# Side-chain replacements in a nanobody against OHCU decarboxylase

The target was 2-oxo-4-hydroxy-4-carboxy-5-ureidoimidazoline (OHCU) decarboxylase.

Target sequence: MADHTLDDLNEADEETFVDALGDVYETSPWVAERVVADRPFDSVEDLHEHMAGAVRDASAEHKLALLRAHPDLGEQTEMTDASEREQASAGLDELSPEQYETFQRLNETYRDRFGFPFIMAVKGASPDEIQAAMEERIDNSEATEFQTALDQVHEIARLRLEERFGE

Starting nanobody, numbered sequentially: QVQLVESGGGLVQAGGSLRLSCAASGRNFGRLLIGWFRQAPGKEREFVAVVNLFEDTTDYAHSVKGRFTISRDNAKNTVYLQMNSLKPEDTAVYYCAVSTSEDLDSGWDYWGQGTQVTVSS

Co-folded model of the target and the binder:
């Protein structure tokens, strides 16, 4: 029943704040835990900037764990409700058999090369656009792709916050 | 499975140079560090140099700083150790290793076979 406004969360106890925002970064409540002391936040954008900063300042080990927490795109794996809605918005739950096999192959190749799943903020994208992005990004260096994947994680978090607090 | 193959070892006179290579292949399980270690006869294996694969940072043992340079070629999945101004005390078997942790003191997950470096006086 608790639709918390940003103002509500600025005034909430820490447990309530973390419970409400702990899934903004995929299965990584530590991000919300690190920014709770930064309250009050002036806007949703301000909140996101602090959360992104906490990730940026984290160790590479924490960042890698965050990347590895994400589900593969276009596969029938268990995922959070948020991830499921996001993939459905891009048509990834309705792939043809040929598209499904292509995504499986690309996901395997990507994971084997980089050690984490392919991550993209897929809102507004089509399966063809997502496939093209996968094919292009597989050729990146490890360092470039690590940063590119983190950039996509931040965009996913931004979109989740916009959805939660409205426009 | 990660496989690490070292090459470039050999015999060299004091003051000389060698370049070691470590080629990594196989599945990436989230490697964060590639490093070089060495073990002289009768001594424990010791840290030499490391590169963090995502932050592009390096670190060196004090005894080799300024003489050794670790570098990498991402296109070939290869890490190099350029060893200049070699001394007899650099004589050792050199090992390449990979870790999924940033902690240099934690266990390293994968190791190569080693390549012998012998520095004559």
């Amino acid at each position: 029943m608790a639709d918390h406004t940003l103002d509500d969360l600025n005034e909430a106890d820490e447990e309530t704040f973390v419970d409400a925002l702990g899934d903004v970064y995929e299965t990584s409540p530590w991000v919300a835990e690190r920014v709770v002391a930064d309250r009050p936040f002036d806007s949703v954008e301000d909140l996101h900037e602090h959360m992104a900063g906490a990730v940026r300042d984290a160790s590479a080990e924490h960042k890698l764990a965050l990347l590895r927490a994400h589900p593969d795109l276009g596969e029938q794996t268990e995922m959070t409700d948020a991830s499921e809605r996001e993939q459905a918005s891009a048509g990834l739950d309705e792939l043809s058999p040929e598209q499904y096999e292509t995504f499986q192959r690309l996901n395997e190749t990507y994971r084997d090369r980089f050690g984490f799943p392919f991550i993209m903020a897929v809102k507004g994208a089509s399966p063809d656009e997502i496939q093209a992005a996968m094919e292009e990004r597989i050729d990146n260096s490890e360092a470039t792709e690590f940063q590119t994947a983190l950039d996509q994680v931040h965009e996913i978090a931004r979109l989740r916050l916009e959805e939660r607090f409205g426009e | 499975q990660v496989q690490l193959v070292e090459s470039g070892g050999g015999l060299v006179q004091a003051g000389g140079s060698l370049r070691l290579s470590c080629a990594a292949s196989g599945r990436n399980f989230g490697r964060l560090l590639i490093g070089w270690f060495r073990q002289a006869p009768g001594k424990e294996r010791e840290f030499v140099a490391v590169v963090n694969l995502f932050e592009d940072t390096t670190d060196y043992a004090h005894s080799v700083k300024g003489r050794f340079t670790i570098s990498r070629d991402n296109a070939k999945n290869t890490v190099y150790l350029q060893m200049n101004s070699l001394k007899p005390e650099d004589t050792a078997v050199y090992y390449c290793a990979v870790s999924t942790s940033e902690d240099l003191d934690s266990g390293w997950d994968y190791w190569g076979q080693g390549t012998q470096v012998t520095v004559s006086s």

Every structure and every change in binding described here was predicted by a computational model, and none was measured.

## 1. L32E

The mutant L32E, in the nanobody's CDR1, ranked lower than the starting design, which remained the working design. The replacement exchanged a hydrophobic side chain for a charged one. Neither sequence could be placed reliably on the target, so contacts could not explain the difference.

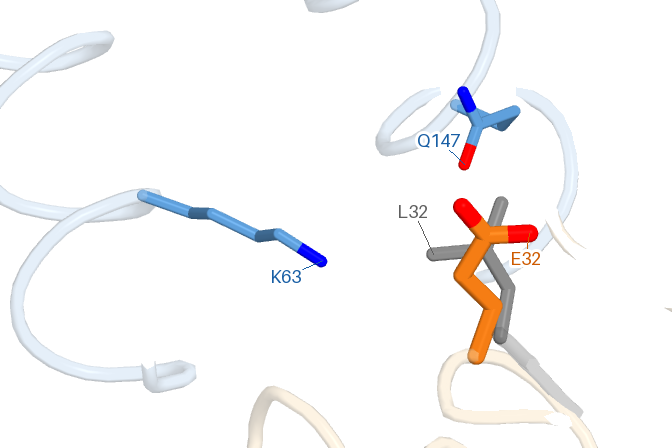
L32E near target K63 and Q147, with the old binder laid onto the new pose, the old side chain gray, the new one orange and target residues blue. In every panel, a dashed line is a polar contact in that particular model; the description keeps to bonds found in a majority of the models.

## 2. R31K, L53I, E102D

With R31K in CDR1, L53I in CDR2 and E102D in CDR3, the mutant was superior by the score and became the working design. A credible binding pose now emerged. Binder D102 hydrogen-bonded to the backbone of target A60, despite lying near the like charge of target E61. Binder I53 grazed target E142 and A143, while K31 made no consistent contact. The shorter acid at 102 may have suited that backbone bond, but no replacement could be credited individually.

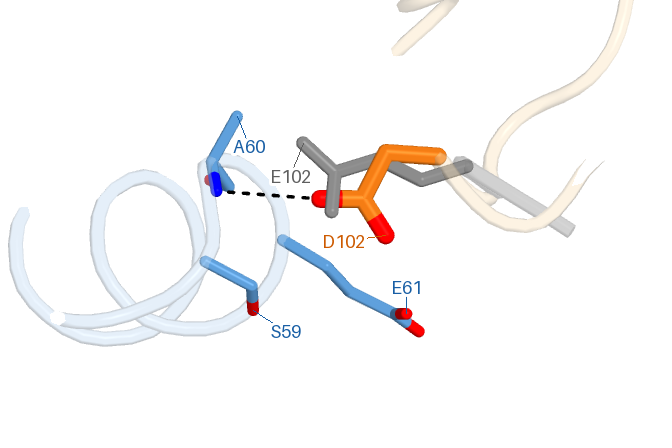
E102D beside target S59, A60 and E61.

## 3. E55D

E55D, in CDR2, ranked far lower and was discarded. Binder E55 had rested against target A60 and formed a salt bridge with target K63, whereas the mutant had no dependable pose. Aspartate keeps the charge but is one methylene shorter, so it plausibly lacked the reach that this arrangement required.

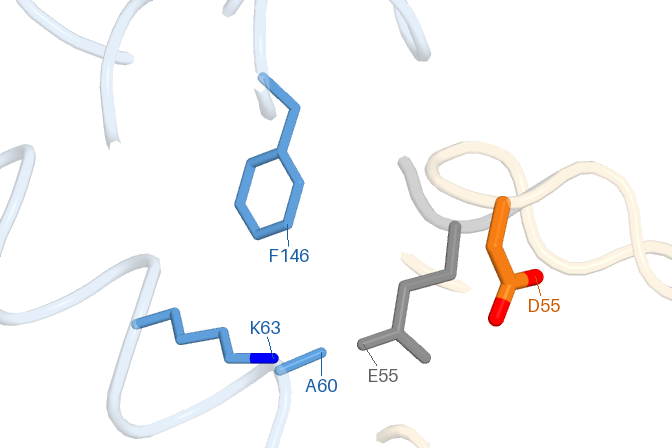
E55D with target A60, K63 and F146.

## 4. G30S, D56N, D102N

The combination of G30S, D56N and D102N was greatly inferior by the score, and the working design stood. Binder G30 and D56 had only brushed target R68 and A143, respectively, while D102 had bonded to the backbone of target A60. Asparagine would relieve repulsion from target E61 but accepts hydrogen bonds less strongly than aspartate. With the pose now uncertain, the loss could not be traced to one position.

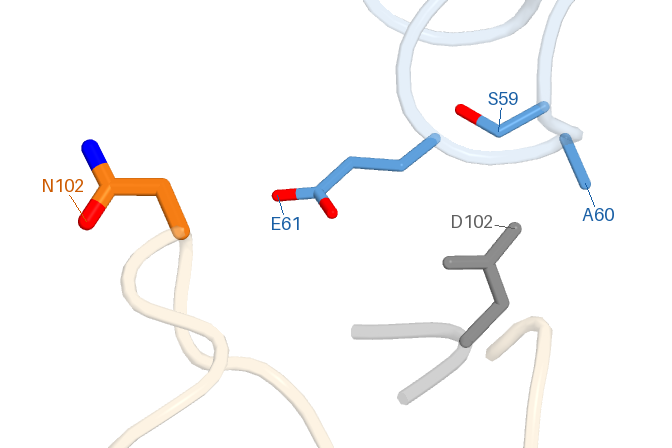
D102N by target S59, A60 and E61, with the mutant laid onto the earlier pose.

## 5. N28S, I53F, D56E

N28S, I53F and D56E together ranked much lower and were not kept. Binder N28, in CDR1, had hydrogen-bonded to the backbone of target R113, which a shorter serine might not reach. The other replacements enlarged CDR2 side chains that had only skimmed target E142 or A143. Either effect could have contributed to the loss of a clear pose.

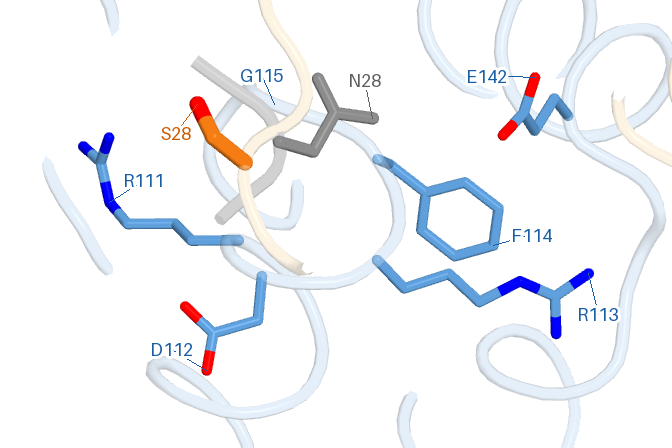
N28S beside target R111 through G115 and E142.

## 6. N28F, L32D, D102S

A mutant carrying N28F, L32D and D102S also fell far below the working design in rank. It had no reliable placement, and it altered three contacts at once: the backbone bonds made by binder N28 and D102, and the fit of binder L32 against target A60, E61 and L64. Aspartate at 32 would probably be uncomfortable between a leucine and another acid.

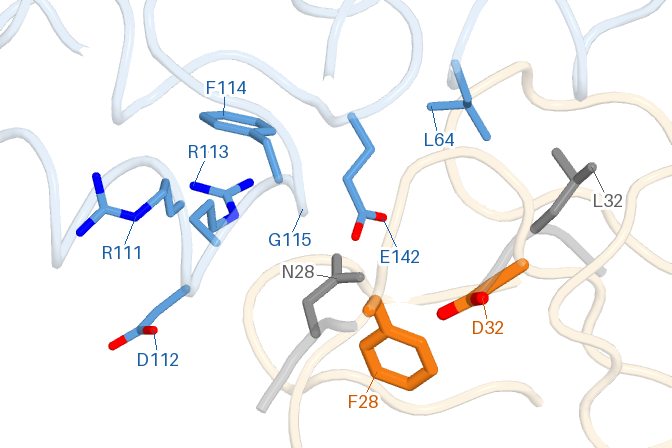
N28F and L32D with target L64, R111 through G115 and E142, the mutant laid onto the earlier pose.

## 7. N28M, F54V, T100S

By the score, N28M with F54V and T100S was inferior, and it was set aside. Binder F54, in CDR2, had lain against target L64, F116, E142 and F146, a largely hydrophobic patch that valine would cover less fully. Methionine removed the amide at 28, while binder T100, in CDR3, had hardly met target E61. The mutant's pose was too uncertain to separate these effects.

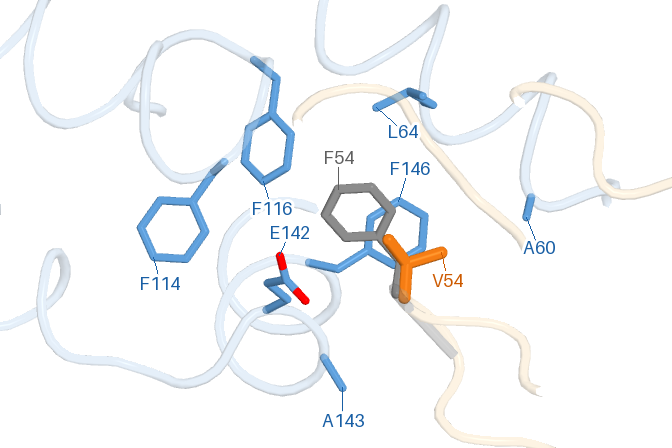
F54V among target L64, F114, F116, E142 and F146.

## 8. N28S, G30I, D56E

N28S, G30I and D56E produced a mutant that ranked lower, leaving the working design in place. No trustworthy pose was found. The bond from binder N28 to the backbone of target R113 was again at risk, and isoleucine added bulk where glycine had just reached target R68. Glycine also permits loop shapes that branched residues resist, though the cause remained unresolved.

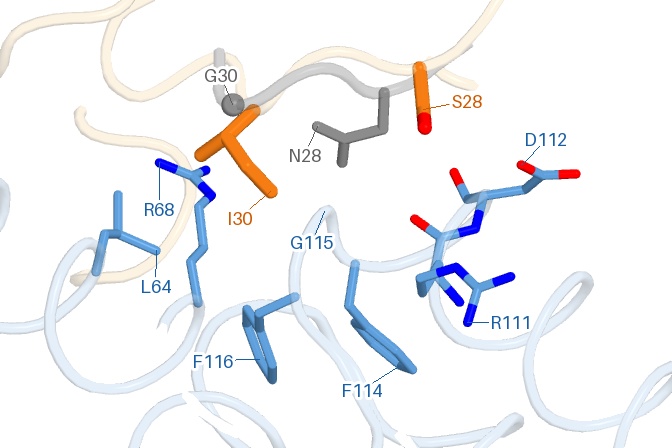
N28S and G30I near target L64, R68, D112 and F114, with the mutant laid onto the earlier pose.

## 9. I53K

The single replacement I53K was far inferior by the score and was dropped. Binder I53 had made only glancing contact with target E142 and A143. Lysine might have been expected to pair with that glutamate, yet the pose became unreliable. The old contacts did not explain so large a loss; perhaps isoleucine helped to shape CDR2.

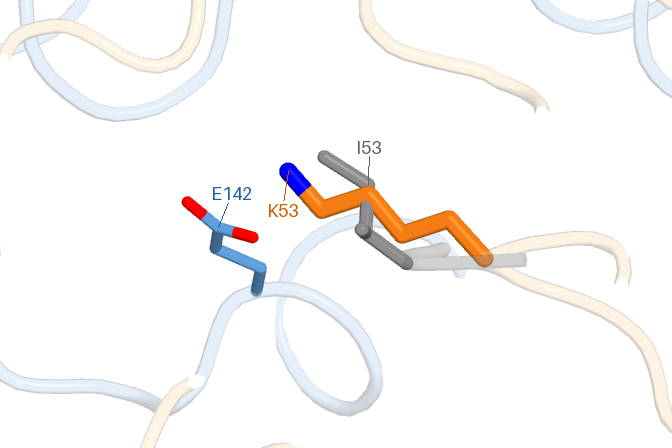
I53K next to target E142.

## 10. G30R, I53L, F54L

G30R, I53L and F54L, made together, ranked much lower and were rejected. The mutant lacked a convincing pose. Leucine at binder position 54 kept hydrophobicity but gave up the flat ring that had met target F116 and F146. Arginine at 30 may have brought a like charge toward target R68, and position 53 reverted to its starting residue. Their separate costs were unknown.

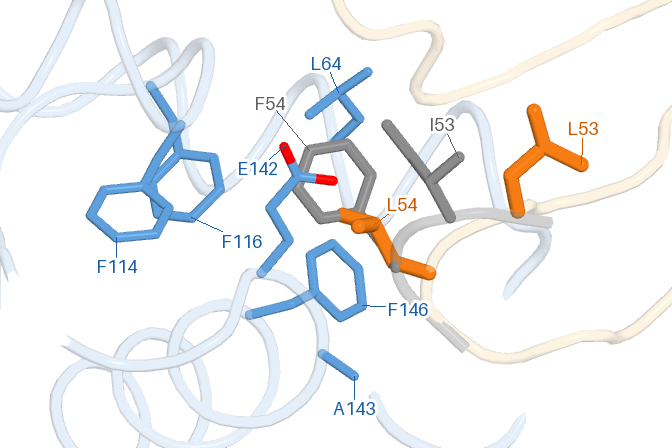
F54L and I53L with target L64, F116, E142, A143 and F146.

## 11. N52R, F54H, T100N

The mutant with N52R, F54H and T100N ranked far higher and took over as the working design. Binder N52 and T100 had lightly touched target A60 and E61, respectively, and their successors made no persistent contact. Of the four partners of binder F54, H54 retained only target F146, and binder E55 drew back from target A60.

The new contacts appeared in CDR1. Binder R27 settled against target D112, while binder N28 gained a backbone-to-backbone hydrogen bond with target D112 and a bond to the backbone of target F114. The replacements may jointly have let the nanobody seat CDR1 more closely, but none was tested alone.

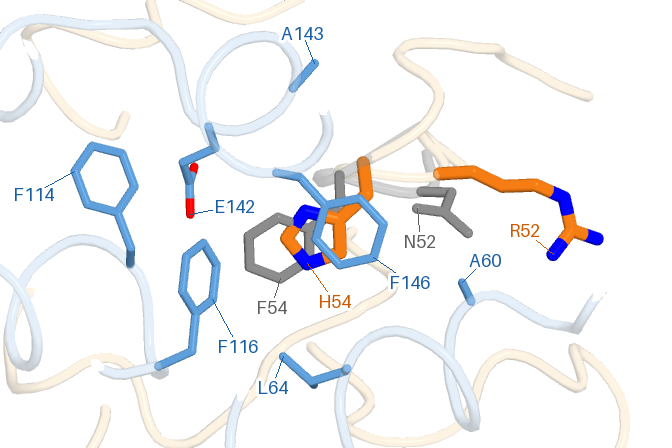
F54H and N52R with target A60, L64, F116, E142 and F146.

## 12. E55D

E55D, made on this new background, was superior by the score and was carried forward. Binder E55 had by now kept only a faint contact with target A60. D55 instead brushed target A143, and neighbouring binder H54 gained contact with target A60. The same replacement had been very costly in mutant 3, when glutamate held a salt bridge to target K63. With that bridge gone, shortening probably cost little and may have made room for the histidine.

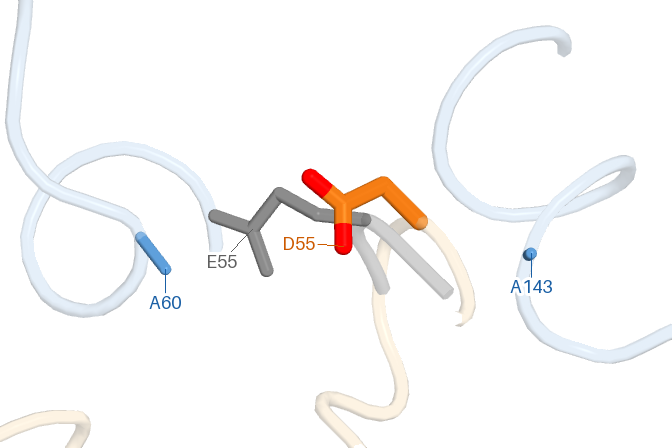
E55D with target A60 and A143.

## 13. G30S, L32R, H54Y

G30S, L32R and H54Y together were greatly inferior by the score, so the working design was retained. All three enlarged side chains at the interface, and no reliable pose remained. Binder G30 had skirted target L64, R68 and G115, L32 had nestled against target A60, E61 and L64, and H54 had met target A60 and F146. Crowding was a plausible cause, though it could not be localized.

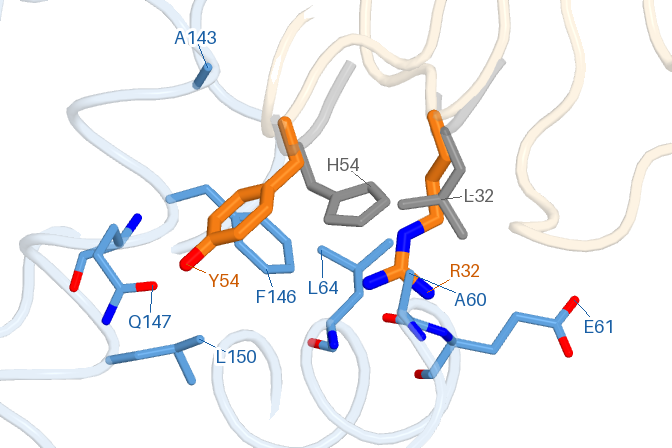
L32R and H54Y near target A60, E61, L64 and F146, with the mutant laid onto the earlier pose.

## 14. H54P

H54P ranked far lower and was not adopted. The mutant's placement became uncertain once the binder lost the imidazole ring that had lain against target A60 and F146. Proline also restricts the backbone and lacks an amide hydrogen, so it may have distorted CDR2 as well.

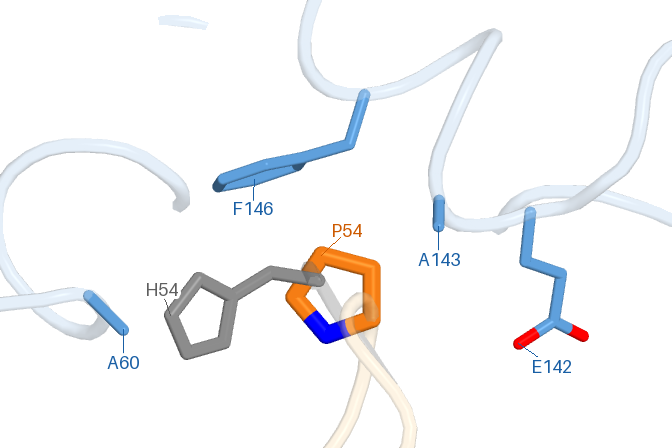
H54P with target A60, E142, A143 and F146.

## 15. D102Y

For D102Y the rank dropped sharply, and the working design was unchanged. Binder D102 had fitted against target A60 and E61 and bonded to the backbone of A60. Tyrosine removed the clash of charges with target E61, yet gave no dependable pose. A compact hydrogen-bond acceptor apparently mattered more here than relief from that repulsion.

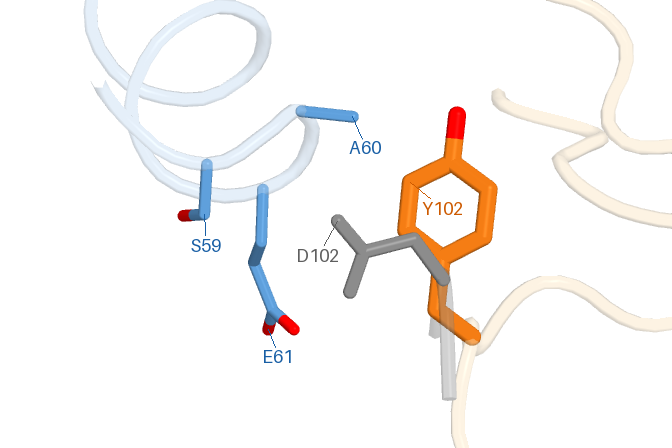
D102Y beside target S59, A60 and E61.

## 16. N28I, S101H, D102H

The mutant combining N28I, S101H and D102H was inferior by the score and was discarded. It adopted a different pose. Binder N28 had engaged target D112 through G115 and E142, whereas I28 had no consistent partner. In CDR3, S101 had bonded to target E61 and D102 to the backbone of target A60. Both histidines instead formed hydrogen bonds with target D151, and H102 also lay against target H48, H154 and E155. These contacts apparently did not make up for those surrendered.

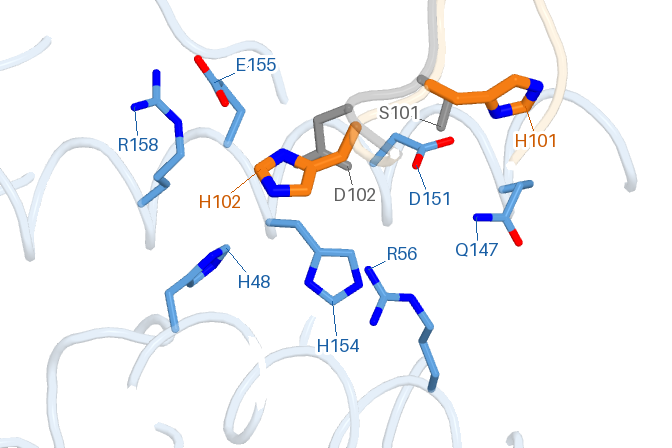
D102H and S101H near target H48, D151, H154 and E155, with the old binder laid onto the new pose.

## What the predictions favored

The best design was mutant 12, carrying R31K, N52R, L53I, F54H, E55D, T100N and E102D. It ranked far higher than the start, and its predicted interface was moderately confident.

Final sequence: QVQLVESGGGLVQAGGSLRLSCAASGRNFGKLLIGWFRQAPGKEREFVAVVRIHDDTTDYAHSVKGRFTISRDNAKNTVYLQMNSLKPEDTAVYYCAVSNSDDLDSGWDYWGQGTQVTVSS

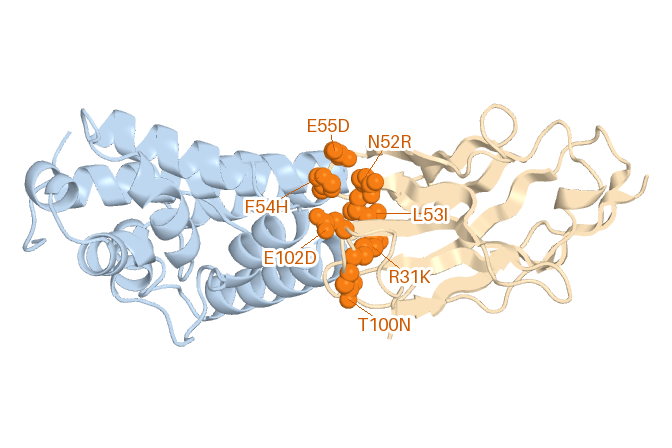
The final complex, with the target pale blue, the binder pale orange and side chains that differ from the start as orange spheres.

The predictions favored a binder anchored at three places. First, binder N28 supplied a small amide within a hydrogen-bond network to the backbone of target D112 through F114 and to target E142, with binder R27 alongside. Target E142 also formed salt bridges with binder K31 and framework R72, while framework N74 met target S141. Second, hydrophobic binder L32 covered target A60, E61 and L64, while the modest ring of binder H54 met target A60 and F146, with I53 against target E142. Third, short polar side chains suited CDR3, where binder S101 bonded to target E61 and D102 to the backbone of target A60.

Single replacements argued against a charge at binder position 32 (glutamate), lysine at 53, proline at 54 and tyrosine at 102. Losing N28 or enlarging G30 also accompanied lower ranks, though only in combinations. At 55 the favored length depended on context: glutamate while it bridged to target K63, and aspartate once it no longer did.